# Substitutions in a minibinder against ribosomal RNA large subunit methyltransferase H

The binder covered a mostly helical surface of ribosomal RNA large subunit methyltransferase H from Bacillota, where aromatic and aliphatic side chains lay among charged ones.

Target sequence: MYNINIICIGKLKERYLTEACGEYLKRLNAYCSIKIIELDEYRITKSHEADIKTAVKIEGERIIKKIPPASFTIGMFIDGKQLSSSAFADKISKTALNKSSTINFIIGGSYGLSDNVRKVCDEIISLSPMTFPHQLFRIILLEQLYRAFTILNGGSYHK

Starting binder, 63 residues: SNEPARISLRILQKLYAALRVDYARRMRRIGEASGEQSPDNDELAREIEDLGIKVAEMERALA

All structures and outcomes here were predicted, with no binding experiment behind them. Each variant was made from the template, meaning the best design up to that point.

## Asn2→Thr, Ala5→Leu and Ile11→Val

Where these substitutions were made, predicted affinity fell steeply. In the binder's first helix, Ala5 had rested against target Tyr157, and Ile11 against target Ala20, Glu23 and Tyr24. Leucine may have crowded its site or valine left a gap, but the variant could not be placed reliably.

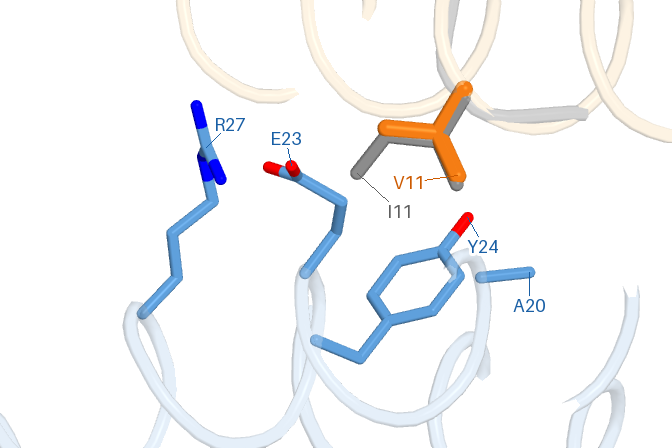
Ile11→Val, overlaid on the template's pose near target Ala20, Glu23, Tyr24 and Arg27, with the old side chain gray, the new orange and target residues blue. Only one of the repeated predictions is pictured each time, with dashes for its possible hydrogen bonds; a bond that most other predictions lack is treated as absent in the text.

## Arg10→Asn and Glu43→Ala

Relative to the template, this pair gave an equivalent predicted binder. Binder position 10 had no steady partner before or after. Alanine gave up the contact with target Pro133, which therefore seemed dispensable.

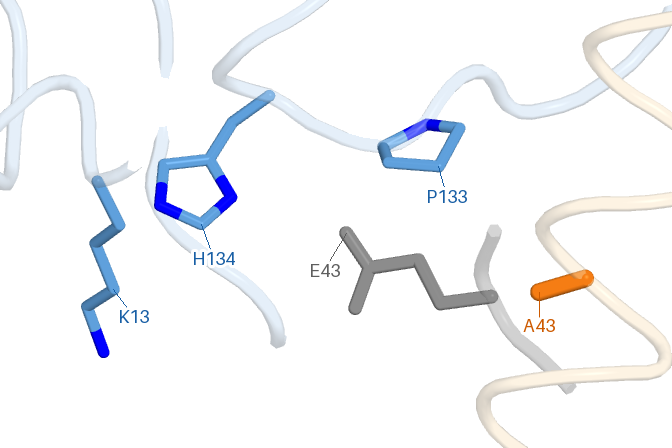
Glu43→Ala beside target Lys13, Pro133 and His134.

## Ser8→Lys and Glu43→Leu

These substitutions severely undermined the modelled interaction, leaving no dependable pose. Binder Ser8 had nestled among target Tyr24, Tyr146 and Tyr157, hydrogen bonding to Tyr24 and Tyr157. A long, charged lysine probably did not fit there.

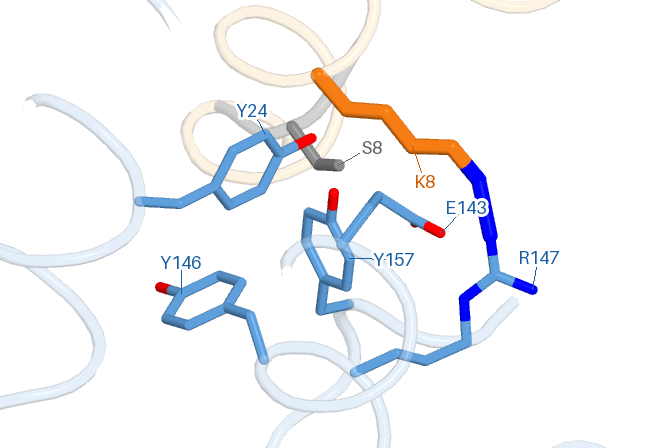
Ser8→Lys among target Tyr24, Tyr146 and Tyr157.

## Asp22→Leu, Glu43→Ser and Leu44→Thr

The computed affinity conferred by this trio trailed the template's by far. Leucine could not keep binder Asp22's hydrogen bond to target Tyr16, and serine and threonine generally suit helices poorly. Without a trustworthy pose, both explanations remained tentative.

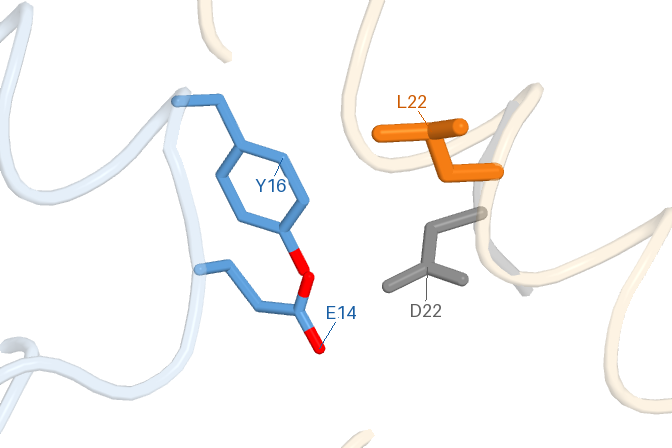
Asp22→Leu, overlaid on the template's pose near target Glu14 and Tyr16.

## Ser1→Asn, Ile7→Gln and Ala18→Trp

The prediction for this variant was greatly weakened binding, with no settled placement. Binder Ile7 had leaned on target Arg27, and Ala18 on target Tyr16. Polar glutamine may have packed less well, or tryptophan may have been too bulky.

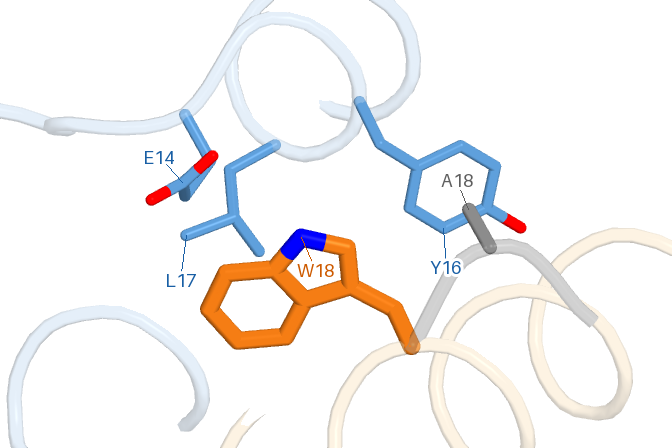
Ala18→Trp beside target Glu14, Tyr16 and Leu17.

## Leu19→Met and Lys54→Tyr

With this pair in place, predicted affinity climbed. Methionine kept leucine's contact with target Tyr16. In the binder's second helix, Lys54 had formed a salt bridge with target Glu143 but sat near the target's positive Arg147.

Tyrosine retained packing against target Ile140 and Glu143, reached Phe132, and hydrogen bonded to Glu143 and Gln144. A neutral ring with a polar tip plausibly suited this mixed patch, although neither substitution was tested alone. The variant became the template.

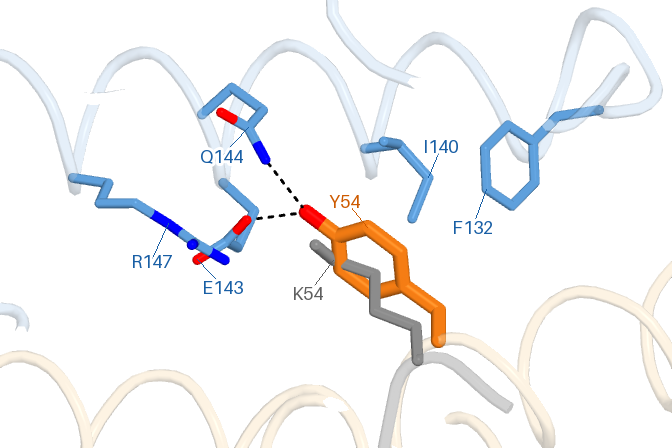
Lys54→Tyr among target Phe132, Ile140, Glu143, Gln144 and Arg147.

## Val21→Ala, Asn41→Asp and Glu47→Met

Compared with the template, this trio made a better predicted binder. Binder positions 21 and 41 had no lasting target contacts. Methionine lay against target Pro133 and Leu136, as glutamate had, and probably matched these nonpolar residues better. Binder Glu43 also gained a salt bridge to target Lys13 and a hydrogen bond to Gln135. All three substitutions were carried forward.

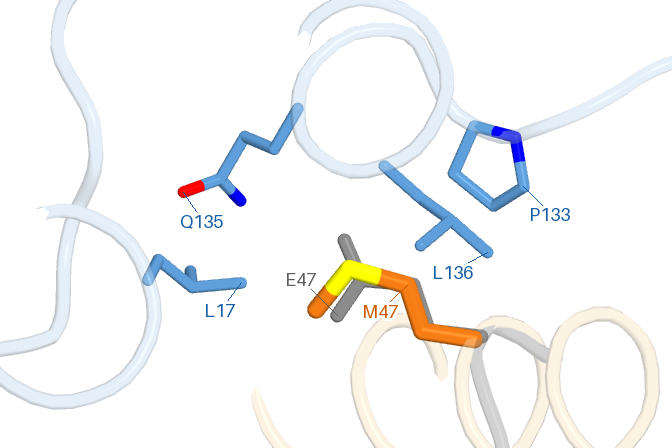
Glu47→Met beside target Leu17, Pro133 and Leu136.

## Ile11→Phe, Asp22→Arg and Glu43→Ser

Owing to these substitutions, the computed interaction was badly undermined. Arginine gained a salt bridge with target Glu14 but lost the hydrogen bond to Tyr16. Phenylalanine missed target Arg27, and serine dropped the links to target Lys13 and Gln135. Binder Ser8 and Leu15 also lost packing, suggesting a poorly seated first helix.

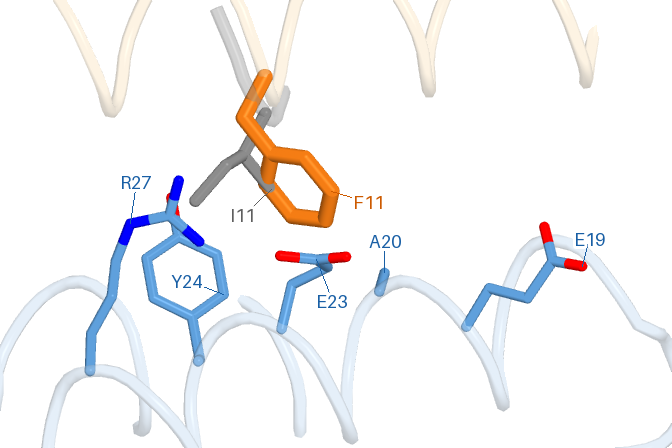
Ile11→Phe beside target Ala20, Glu23, Tyr24 and Arg27.

## Asp22→His, Arg26→Glu and Leu51→Tyr

This variant's expected affinity trailed the template's. Histidine still hydrogen bonded to target Tyr16, and tyrosine extended its packing from target Leu136 to Ile140. However, reversing binder Arg26's charge removed a salt bridge with target Glu14, a loss that may have outweighed the added packing.

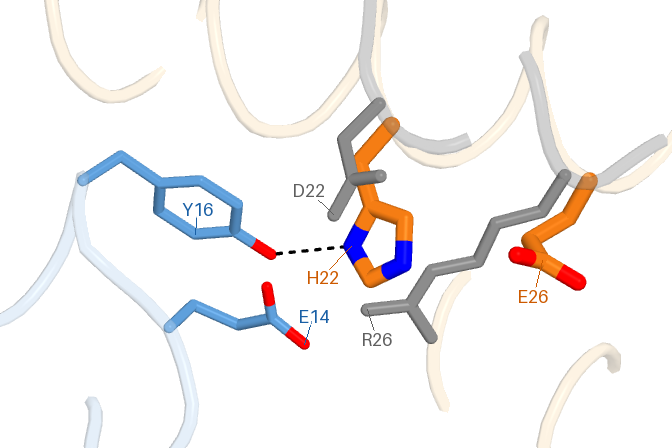
Asp22→His and Arg26→Glu near target Glu14 and Tyr16.

## Asp22→Ser and Leu51→Phe

For this pair, the prediction was weakened binding. Phenylalanine added contacts with target Phe132 and Ile140, but serine lacked the hydrogen bond to target Tyr16, and binder Asp40 and Glu43 lost their salt bridges to target Lys13. Extra nonpolar contact apparently did not compensate.

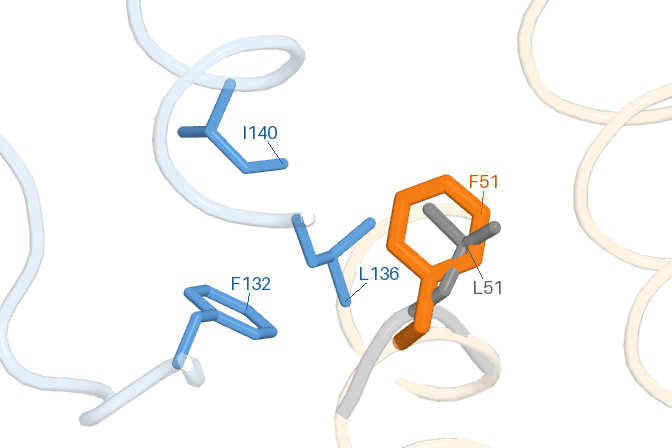
Leu51→Phe among target Phe132, Leu136 and Ile140.

## Asp50→Ser and Ile53→Tyr

Where these substitutions were made, predicted affinity was preserved. Serine still touched target Phe132, while both positions largely withdrew from target Met130, suggesting that it contributed little. The template was retained.

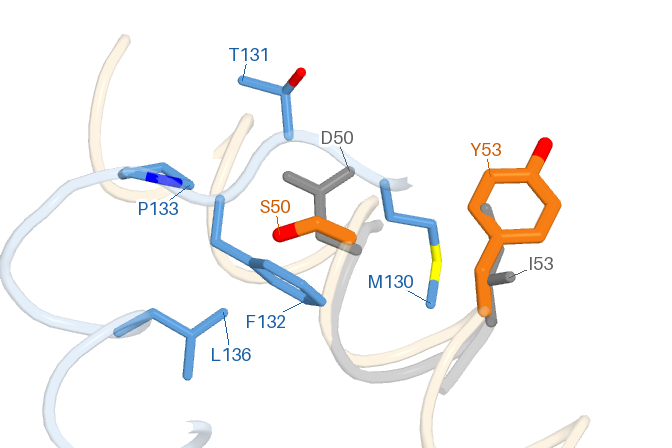
Asp50→Ser and Ile53→Tyr near target Met130 and Phe132.

## Leu15→Trp, Glu43→Tyr and Asp50→Pro

Relative to the template, this trio made a poorer predicted binder. Tryptophan kept leucine's partners, target Tyr16, Leu17, Ala20 and Ile139, and added Leu136. Tyrosine traded the salt bridge to target Lys13 for packing and hydrogen bonds around His134. These gains may have been offset by proline distorting the second helix, or by tryptophan crowding the first, where binder Ile11 lost target Ala20.

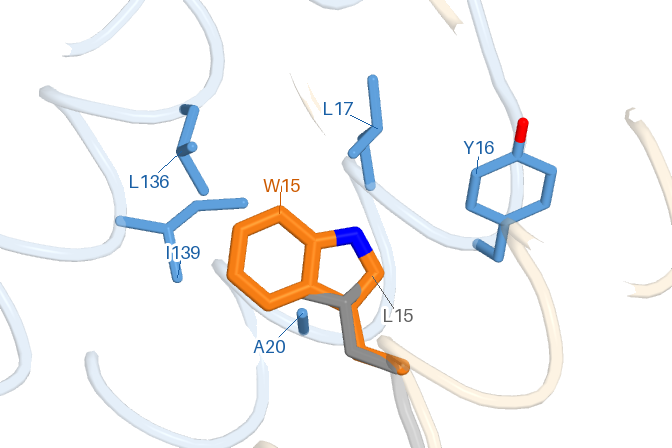
Leu15→Trp among target Tyr16, Leu17, Ala20, Leu136 and Ile139.

## Leu44→Val, Arg46→Tyr and Ile53→Val

These substitutions left the modelled interaction undisturbed and were not adopted. Binder positions 44 and 46 only grazed the target before and after, and valine at 53 maintained the contact with target Met130.

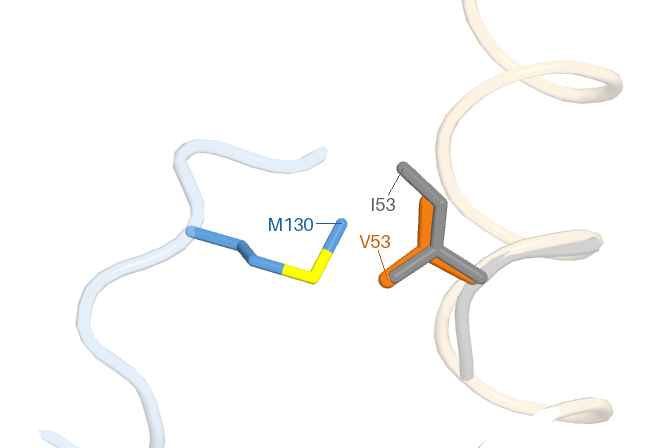
Ile53→Val beside target Met130.

## Ile7→Val and Glu43→Leu

The computed affinity conferred by this pair roughly equalled that of the template, which stayed. Valine still met target Arg27, while leucine exchanged polar links to target Lys13 and Gln135 for packing against Pro133. This tolerance pointed to Ser8→Lys as the likelier problem in the earlier variant containing Glu43→Leu.

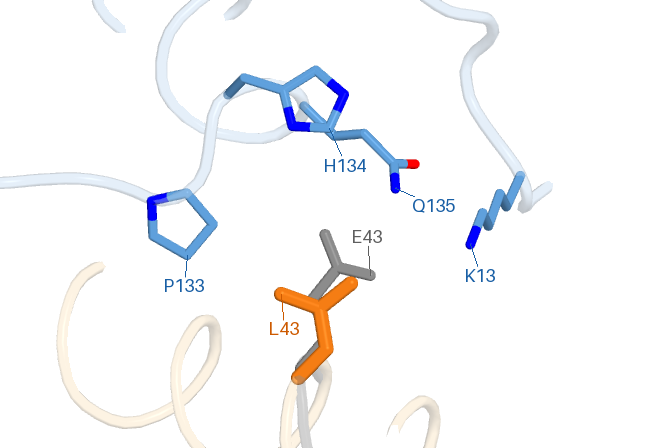
Glu43→Leu near target Lys13, Pro133 and Gln135.

## Ala18→Val and Glu43→Asp

Here the prediction was essentially unchanged binding, and the template stood. Valine preserved the contact with target Tyr16. The shorter aspartate scarcely reached target Lys13, again suggesting that binder Glu43's salt bridge was optional.

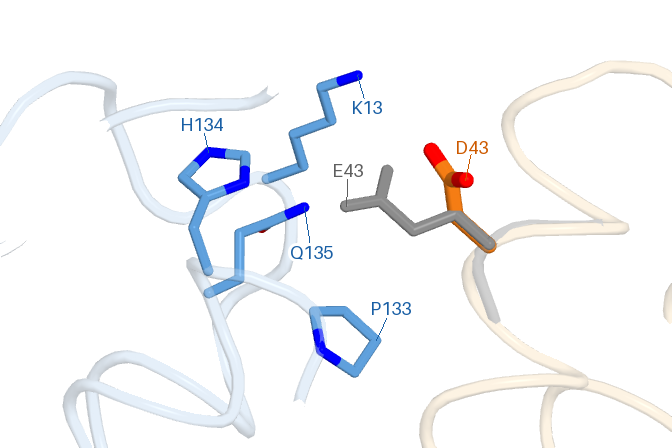
Glu43→Asp near target Lys13, Pro133 and Gln135.

## Pro4→Met, Ala18→Ile and Tyr54→Thr

With these substitutions, predicted affinity dropped sharply, and the binder took a different pose. Binder Pro4 had sat against target Tyr146 and Thr150, whereas methionine met target Leu83, Ser84, Phe88 and Gln144. Threonine still touched target Phe132 but lost Ile140, Glu143 and Gln144. Removing both rings may have loosened the original arrangement.

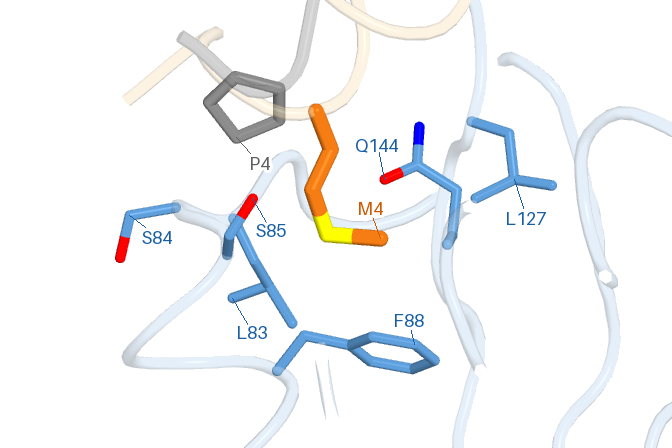
Pro4→Met near target Leu83, Phe88 and Gln144, with the old binder overlaid on the new pose.

## Ile7→Met, Met19→Tyr and Glu43→Asp

Against the template, this variant was a much poorer predicted binder. Binder position 7 kept target Arg27, and Glu43→Asp had been tolerated before. Tyrosine touched target Leu17 as well as Tyr16, while binder Leu15 lost that leucine and binder Ser8 lost a hydrogen bond to target Glu143. The ring may have nudged the first helix out of place.

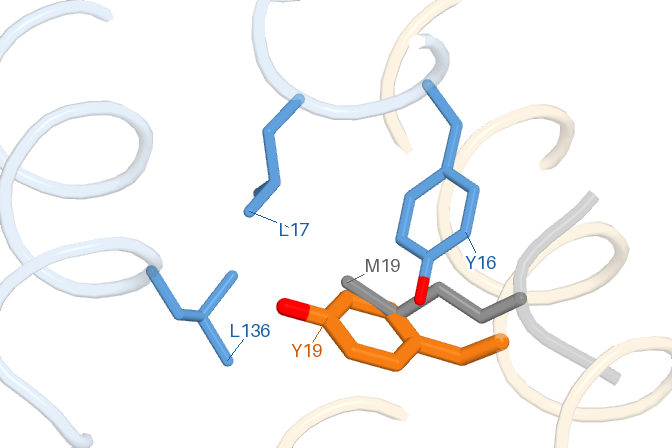
Met19→Tyr beside target Tyr16, Leu17 and Leu136.

## Ile11→Arg, Leu12→Phe and Glu43→Gln

Together these substitutions undermined the computed interaction. Arginine formed a salt bridge with target Glu23 but lost Ala20 and approached the like-charged Arg27. Phenylalanine reached beyond target Tyr24 to Ile139, Ile140 and Glu143, and glutamine still bonded to target Gln135. Binder Ser8, however, lost packing against target Tyr24 and Tyr146, perhaps displaced by its larger neighbors.

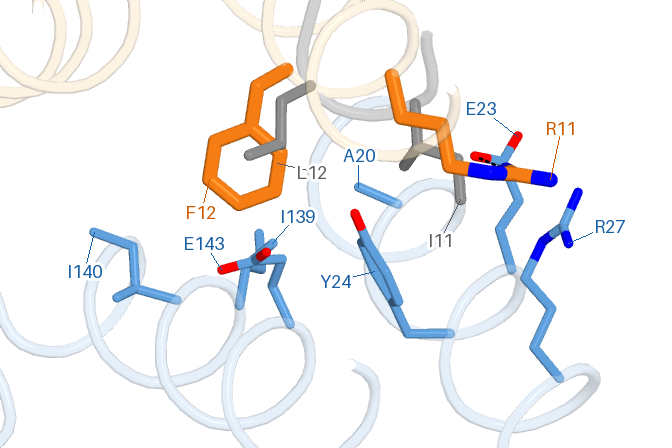
Ile11→Arg and Leu12→Phe among target Glu23, Tyr24, Arg27 and Ile139.

## The resulting design

The best design combined Leu19→Met, Val21→Ala, Asn41→Asp, Glu47→Met and Lys54→Tyr, and was predicted to bind far better than the starting binder.

Final sequence: SNEPARISLRILQKLYAAMRADYARRMRRIGEASGEQSPDDDELARMIEDLGIYVAEMERALA

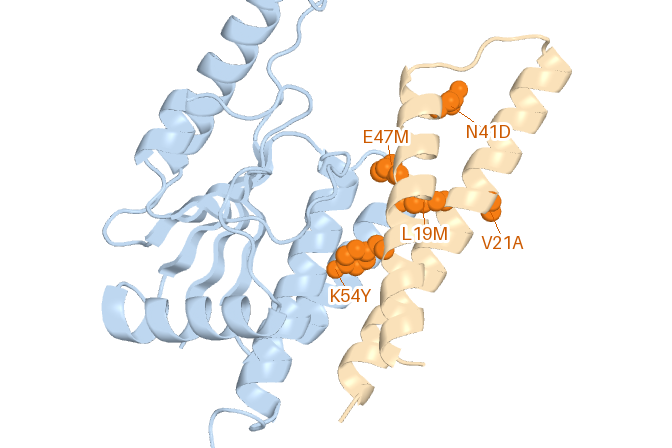
The final complex, with the target pale blue, the binder pale orange and the substituted side chains as orange spheres.

## What this target wanted from a binder

On the binder's first helix, the predictions favored a close fit: Pro4 against target Tyr146, a small hydrogen-bonding Ser8 beside target Tyr24, and moderately sized nonpolar residues at 11, 12, 15 and 19. They also favored keeping a small residue at 18, Asp22 bonded to target Tyr16, and Arg26 paired with target Glu14.

On the second helix, they favored methionine at 47 over target Pro133 and Leu136, and tyrosine at 54, spanning target Phe132, Ile140, Glu143 and Gln144. Binder positions 43, 44, 46 and 53 allowed some variety.

Because substitutions came in groups, individual preferences remained inferences. The predictions disfavored variants with positive charge at binder positions 8 or 11, proline at 50, or aromatic bulk at 11, 12, 15, 18, 19 or 51, even when that bulk added contacts.